# Nanobody Recognition of a DUF1330 Domain-Containing Protein

The target is a DUF1330 domain-containing protein from Gammaproteobacteria.

Target sequence: MAGFVIGDTKTPIQMVNLLKFKDKAEYKDGRETELTGEEAYKIYATEVAGHLKKVGGKLIFSGIVSRLVIGEVDELWDWVAIAEYPNRKAMRSMIMDKDYQESEKHRSAGLSGQLNIETKTHQ

Starting nanobody sequence: QVQLQESGGGLVQAGGSLRLSCVASGRSLSGFTTVWFRQAPGKERKFVAAILQEFSSYAESVKGRFTISRDNAKNTVHLQMNSLKPEDTAVYYCHSRDLSGGPDYWGKGTQVTVSS

Structure prediction before any mutation:
Amino acid sequence: MAGFVIGDTKTPIQMVNLLKFKDKAEYKDGRETELTGEEAYKIYATEVAGHLKKVGGKLIFSGIVSRLVIGEVDELWDWVAIAEYPNRKAMRSMIMDKDYQESEKHRSAGLSGQLNIETKTHQ
Amino acid sequence: QVQLQESGGGLVQAGGSLRLSCVASGRSLSGFTTVWFRQAPGKERKFVAAILQEFSSYAESVKGRFTISRDNAKNTVHLQMNSLKPEDTAVYYCHSRDLSGGPDYWGKGTQVTVSS
């Protein structure tokens, strides 16, 4: 993917996360767990707040999907989270950080599906 | 060696409050994620709340009633439990995890019993 092609690297980005949880968390390292997917994700959510702050980012929205008001889909997402980063480089720095990668294990363990959509503020 | 010790459990009437403490020895709790879990008789261990620095998360069943906090001077994490219900009855465990992938640690648990 050419996501690092030259463009405005000073503009903040808002990453929209659409999240679907597993019933039971499953870790790739094989650790046994009694956590639900959502419970594992909440451990990650606690830790990622620190990772975001470290790179100048922040969580700007988190919400449980309660219902579909208009439209048609086969399944709804469980949760929406929106994180703001000062730029793409800040997000990349967080993703490459070894401590973040340890926290990310809880994210991966908790999710059965995700979309991670970059947006920028209009105006 | 790292050891975690919970305290503050006991018997309380529904609607009452308890304050649990988790004291660590052998390492500072600052910089580590502390998680409270609970296990009711015959049930699986369930997430209650987590704290790292100023950041916290809660199970939906306890949100608004429980507050997790950290006292760095005493190397202690607290769980303030208000508006207790009989379904909050469980052994409560303190769990500490290293962001760097080091070993996890568990306390021995403290019993909380909420009578109706």

All structures and effects described here were computed by a prediction model, not measured, and may not reflect real binding. Residues are numbered sequentially along each chain.

## CDR2 and CDR3 against the helices

The first variant carried S57D, a single CDR2 mutation in the starting design, which served as the first current lead. It was predicted to impair binding severely, and the lead was unchanged. S57 had used its side chain to hydrogen-bond to the target's T46 and to the backbone of its K42, both on helices. With D57, the model gave no dependable placement of the nanobody. A full negative charge probably suited this spot less well than a small, neutral hydroxyl.

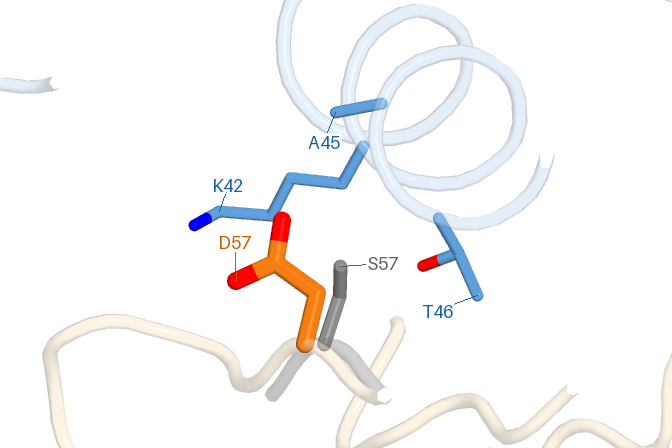
S57D in CDR2 beside the target's K42, A45 and T46, with the old side chain in gray, the new one in orange and target residues in blue. The close-ups each come from a single predicted structure, whose polar contacts are dashed; the text goes by what most predictions agree on, which may be fewer bonds.

The next variant combined F55H and S56T in CDR2 with S100D in CDR3. It was a far poorer predicted binder than the starting design, which stayed in place. F55 had packed on the target's A49, G50 and K53, S56 had made only slight contact with T46, and S100 had sat at the fringe of D99 and E102. The modelled pose was no longer trustworthy. D100 may have added unfavorable negative charge near those two acids, but the three mutations cannot be separated.

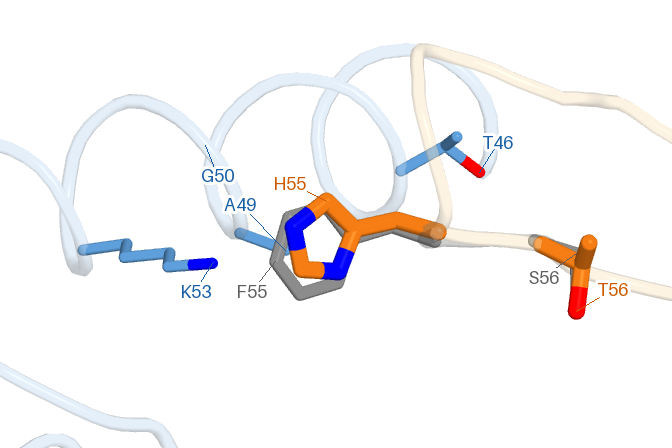
F55H and S56T near the target's T46, A49, G50 and K53.

R97K and G102A, both in CDR3, came next. Together they were predicted to be strongly deleterious, so the starting design remained the current lead. R97 had formed a salt bridge with the target's E47 and both hydrogen-bonded to and packed on H106, although the target's R31 lay close by with a like charge. G102 had no lasting contact. Lysine keeps the positive charge, so the contacts do not explain why the model lost confidence in the pose, nor which mutation was responsible.

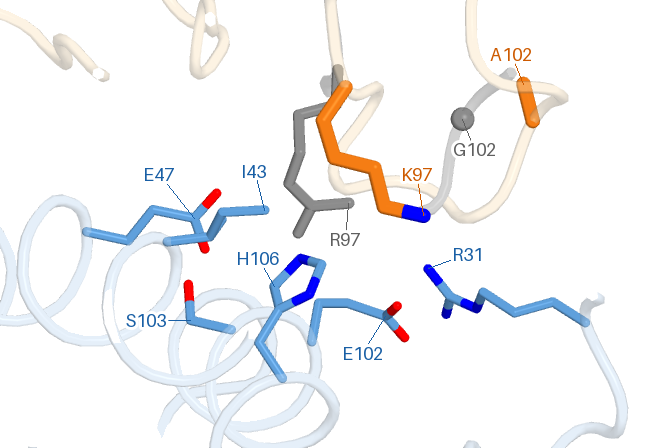
R97K and G102A near the target's R31, I43, E47, E102, S103 and H106.

Another variant brought together L52Q and Y58S in CDR2 and G101D in CDR3. Binding was again predicted to be greatly impaired, and the lead did not change. L52 had packed on the target's E47, Y58 had hydrogen-bonded to K42 through its backbone, and G101 had only grazed E102. No reliable pose emerged. Losing the large ring of Y58 is one possible cause, but this mixture cannot confirm it.

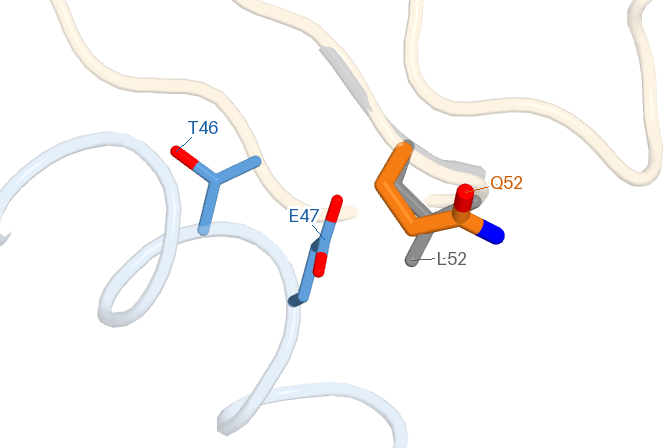
L52Q laid onto the earlier design's pose, with the target's T46 and E47.

S57W then tested position 57 alone. It was predicted to be highly deleterious, leaving the starting design as the lead. The serine's hydrogen bonds to T46 and the K42 backbone were replaced by an uncertain placement. Tryptophan is far larger than serine, and its bulk probably did not fit where S57 had sat close to the helix.

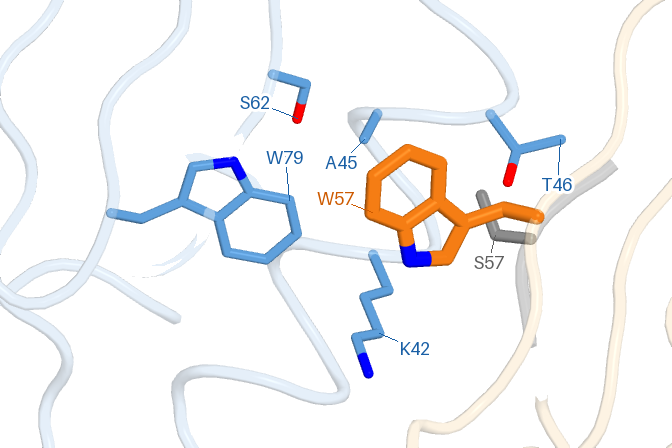
S57W near the target's K42, A45, T46, S62 and W79.

## CDR1 and CDR2 around T46 and E47

The next variant paired T33S in CDR1 with L52Y in CDR2. It was predicted to improve binding greatly and became the current lead. S33 preserved the hydrogen bond and packing that T33 had made with the target's E47. Y52 reached further than L52 had, packing on T46 and G50 as well as E47, while the unchanged V35 gained packing on I43. The larger aromatic side chain at 52 probably helped cover the helix, though the pair was not tested separately.

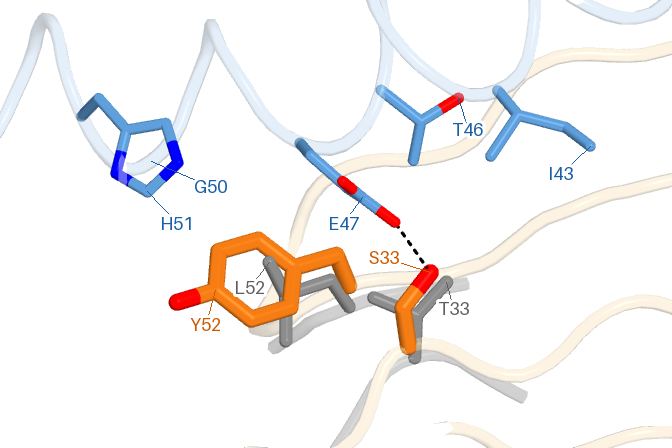
T33S and L52Y near the target's I43, T46, E47, G50 and H51.

On this new lead, V35W in CDR1 was combined with E54D in CDR2 and S100P in CDR3. The result was a much poorer predicted binder, and it was set aside. In the lead, V35 packed on the target's I43, E54 formed a salt bridge with K53, and S100 lightly met D99. The variant had no well-defined pose. Tryptophan may have been too large for the space held by V35, but either of the other mutations could also have contributed.

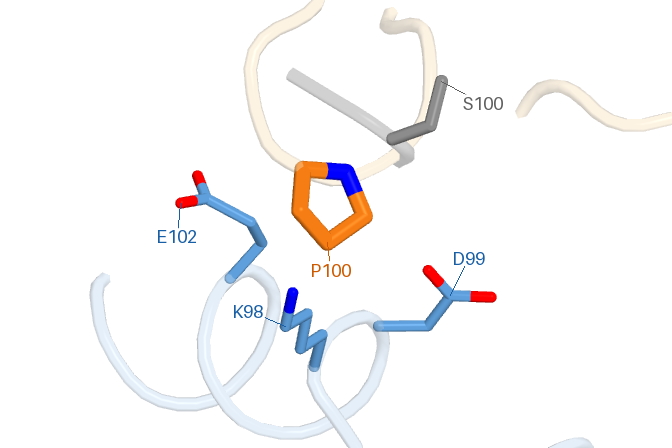
S100P near the target's K98, D99 and E102.

F55L was next, as a lone CDR2 mutation. Predicted binding suffered badly, and the lead was kept. F55 packed on A49, G50 and K53 of the target, whereas the model could not place the L55 variant with confidence. Leucine is also nonpolar, so greasiness alone was evidently not enough; the lost aromatic ring is the likelier reason.

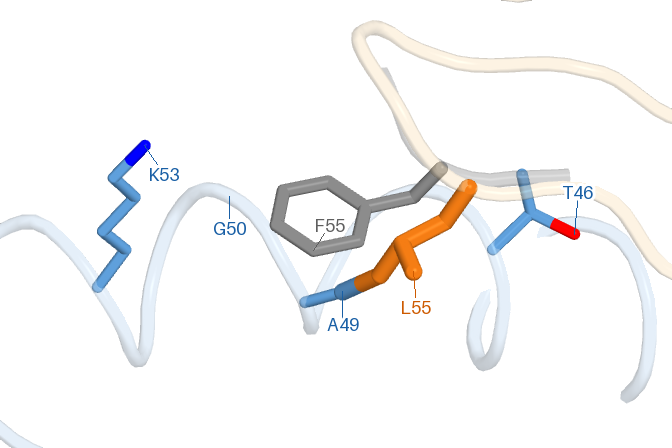
F55L near the target's T46, A49, G50 and K53.

S33R, again a single mutation, changed CDR1. It was predicted to be severely deleterious and was not carried forward. S33 both hydrogen-bonded to and packed on the target's E47. Arginine's positive charge might seem a good match for that acid, yet the pose became unreliable. The much greater size of arginine is a plausible explanation.

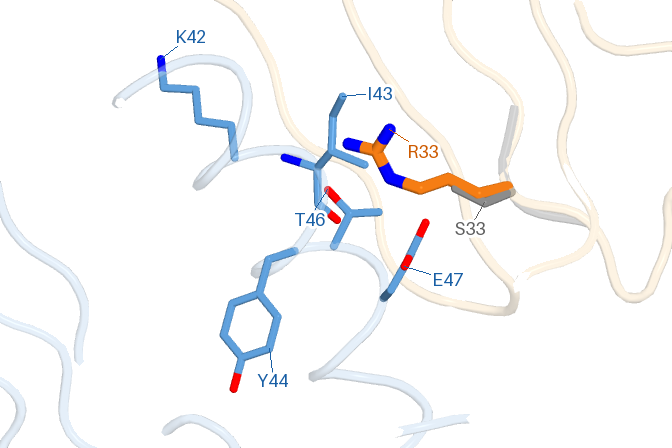
S33R laid onto the earlier design's pose, with the target's K42, I43, Y44, T46 and E47.

A CDR2 variant then joined Y52R, F55L and S57G. It too was predicted to bind far less well, so the lead stood. Y52's packing on T46, E47 and G50, F55's packing on A49, G50 and K53, and S57's hydrogen bonds to T46 and the K42 backbone were all put at risk, and no credible pose resulted. F55L had already been damaging alone, which may account for much of the loss; the effects of R52 and G57 remain unresolved.

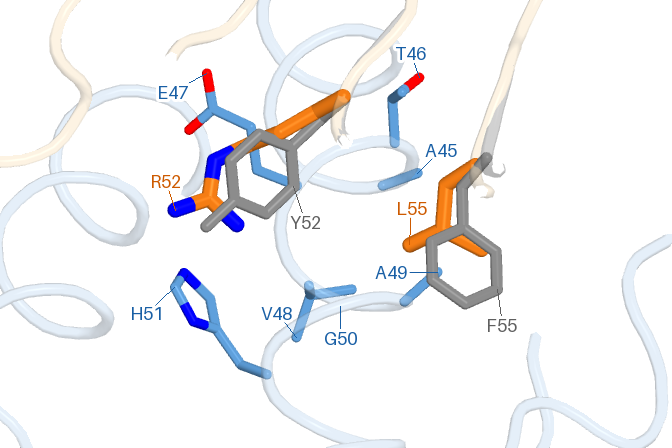
Y52R and F55L laid onto the earlier design's pose, with the target's A45, T46, E47, V48, A49, G50 and H51.

## From T46 across to D99 and E102

S56T was tested by itself in CDR2. It was predicted to be beneficial, by a clear margin, and became the current lead. T56 still made only marginal contact with the target's T46, just as S56 had. Meanwhile, S57's hydrogen bonds to T46 and the K42 backbone were absent from the new model. The contacts therefore do not explain the improvement.

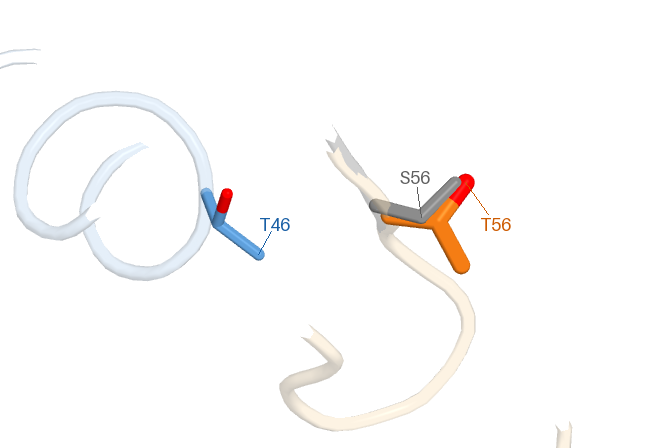
S56T beside the target's T46.

The following variant carried L29I in CDR1 with R97K and G101E in CDR3. It was a better predicted binder and replaced the lead. K97 gave up R97's salt bridge with E47 and hydrogen bond to H106, but packed on and formed a salt bridge with the target's E102. I29 and E101 had no steady contacts. Elsewhere, Y52 gained packing on H51, and both S57 hydrogen bonds returned. Keeping a positive charge at 97 probably allowed the new acidic pairing, but the gain cannot be assigned to K97 alone, especially as R97K had failed earlier alongside G102A.

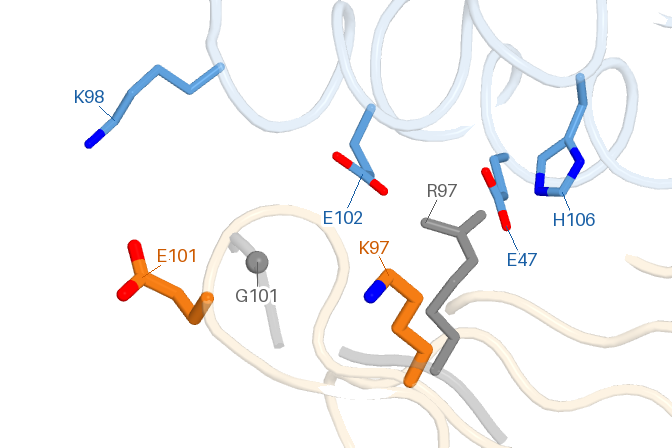
R97K and G101E near the target's E47, K98, E102 and H106.

S100V was a single CDR3 mutation. It was predicted to impair binding, though less drastically than many earlier changes, and the lead was retained. S100 had packed on the target's K98 and D99 and hydrogen-bonded to D99 through both its backbone and its side chain. V100 packed only on K98, and the neighboring K97 no longer packed on E102. Valine's nonpolar side chain cannot replace serine's hydrogen bond, a likely part of the loss.

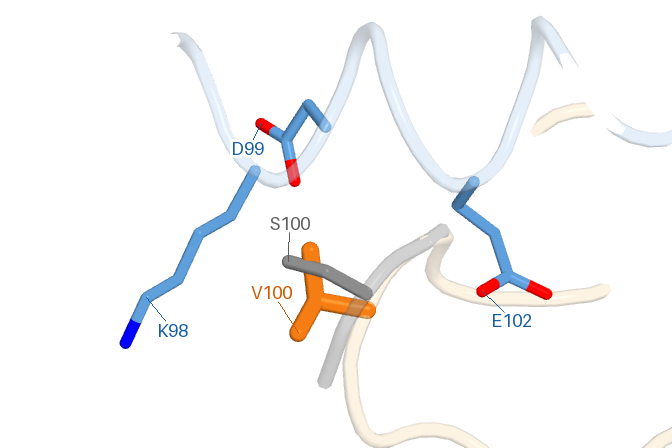
S100V near the target's K98, D99 and E102.

Y58K and A59P in CDR2 were then combined with L99I in CDR3. This was a poorer predicted binder, and the lead held. K58 kept the backbone hydrogen bond to the target's K42, P59 still only skimmed K42, and I99 added E47 to the D99 and E102 packing of L99. The losses lay elsewhere: E60's salt bridge with K42, K97's packing on E102 and S100's backbone hydrogen bond to D99. K58 may have been unfavorable as a second positive charge near K42, but the mutations were not separated.

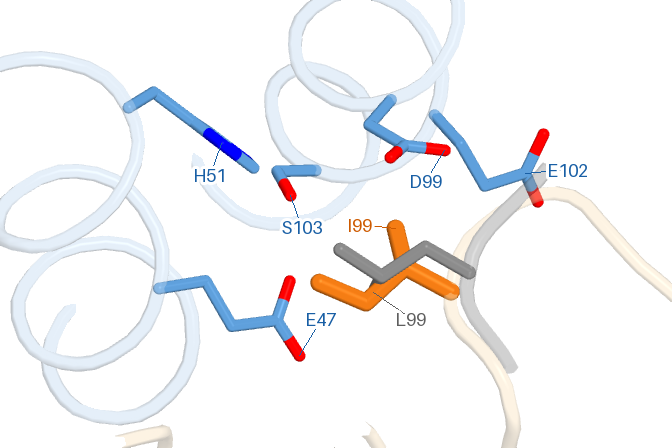
L99I near the target's E47, H51, D99, E102 and S103.

F55M in CDR2 and S100E in CDR3 were tried together. They were predicted to be strongly deleterious, and the lead was unchanged. M55 packed on T46 and A49, but not on G50 or K53 as F55 had. E100 lost serine's hydrogen bonds and packing, and instead set a negative charge close to the target's D99. That like-charge contact probably hurt, although the loss of F55 could have mattered as much.

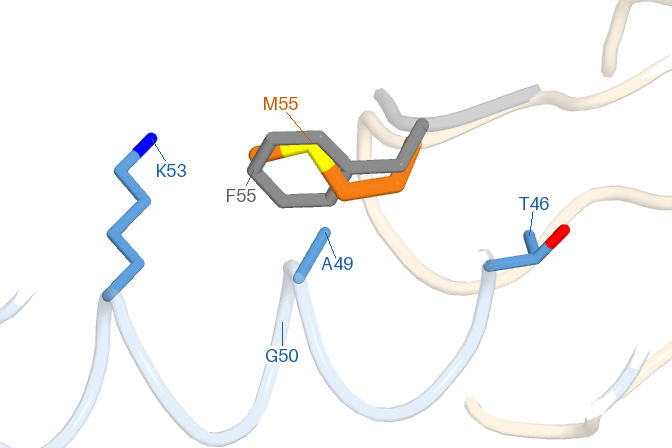
F55M near the target's T46, A49, G50 and K53.

## CDR1 and CDR2 beside K42 and T46

Another variant spanned all three loops with S33R, Y52K and S100M. Predicted binding was severely impaired, and the lead remained. The lead's S33 bonded to and packed on E47, Y52 packed on T46, E47, G50 and H51, and S100 held D99 and packed on K98. None of this could be modelled reliably afterwards. S33R had been damaging alone in an earlier lead, so it may have been enough here; the other two mutations cannot be judged.

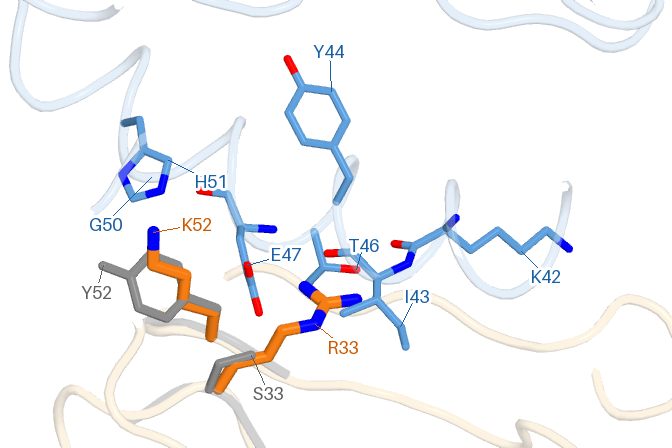
S33R and Y52K laid onto the earlier design's pose, with the target's K42, I43, Y44, T46, E47, G50 and H51.

S33P in CDR1 and S57L in CDR2 formed the next pair. It was a far poorer predicted binder and was not adopted. Both serines used their side chains for hydrogen bonds, S33 to E47 and S57 to T46 and the K42 backbone. Proline and leucine have nonpolar side chains that cannot make such bonds, a reasonable explanation for the uncertain pose, though not one that divides the blame.

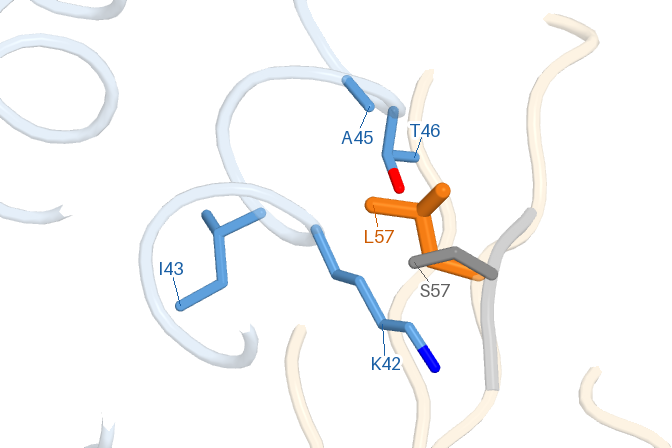
S57L laid onto the earlier design's pose, with the target's K42, I43, A45 and T46.

I51H and Y52A in CDR2 were joined by K97R in CDR3. Together they were predicted to be highly deleterious, and the lead persisted. I51 had touched T46 only lightly, Y52 had packed on T46, E47, G50 and H51, and K97 had packed on and paired with E102. Arginine preserves the positive charge, so the loss of Y52's bulk is a more likely cause of the unreliable pose, but it was not isolated.

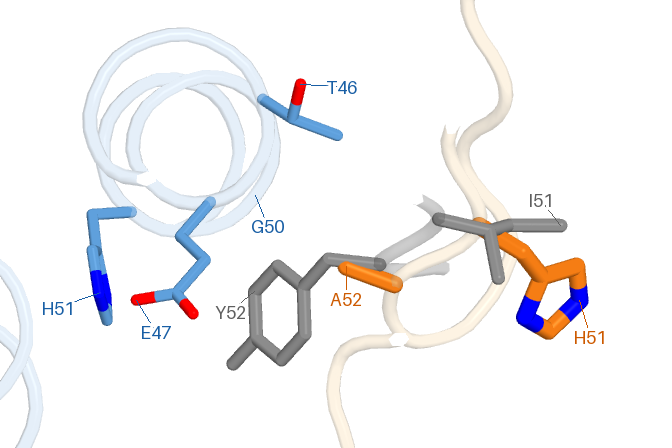
I51H and Y52A near the target's T46, E47, G50 and H51.

Y52M and T56I changed two CDR2 positions. Binding was predicted to be severely impaired, and the lead was kept. Y52 had packed broadly on T46, E47, G50 and H51, while T56 had only brushed T46. Methionine is sizable and nonpolar but lacks an aromatic ring, which may explain the lost confidence in the pose; a contribution from I56 cannot be excluded.

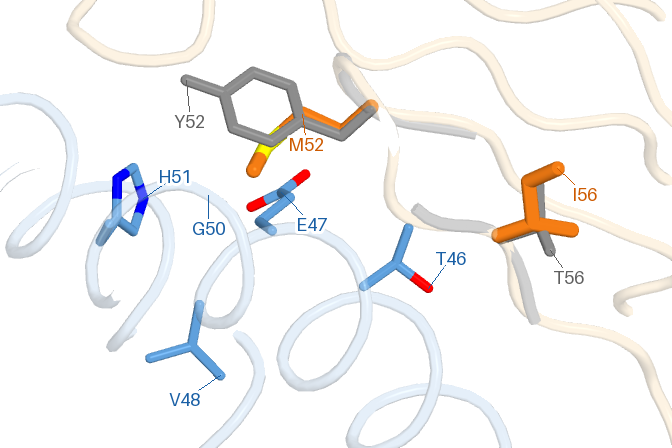
Y52M and T56I laid onto the earlier design's pose, with the target's T46, E47, V48, G50 and H51.

The overall best design was therefore the lead carrying L29I, T33S, L52Y, S56T, R97K and G101E. It was predicted to bind far better than the starting design, with a confidently modelled interface.

Final nanobody sequence: QVQLQESGGGLVQAGGSLRLSCVASGRSISGFSTVWFRQAPGKERKFVAAIYQEFTSYAESVKGRFTISRDNAKNTVHLQMNSLKPEDTAVYYCHSKDLSEGPDYWGKGTQVTVSS

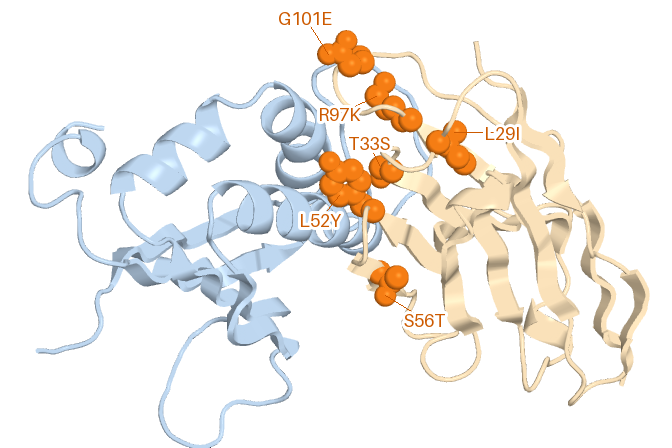
The whole final complex, with the target in pale blue, the binder in pale orange and the side chains that differ from the start as orange spheres.

## What this target wants from a binder

The predictions favor a CDR2 that lies along the target helix from K42 to K53. Position 55 wants phenylalanine: leucine failed alone, and histidine and methionine failed in combinations. Position 52 appears to favor tyrosine, since glutamine, arginine, lysine, alanine and methionine all appeared in failed variants, though never alone. Position 57 favors small, polar serine over aspartate or tryptophan, yet its hydrogen bonds were absent from one improved model, so they may not be indispensable. Threonine at 56 helped for reasons the contacts do not show.

In CDR1, position 33 favors a small hydroxyl side chain beside E47; arginine was harmful there. In CDR3, a positive charge at 97 can pair with E47 or E102, but the benefit of lysine depended on its context. Serine at 100 suits D99, while valine was worse, and acids there are best avoided near D99 and E102. The unchanged F47, packing on E39, K42 and I43, and E60, paired with K42, complete the framework's contribution and are sensible to keep.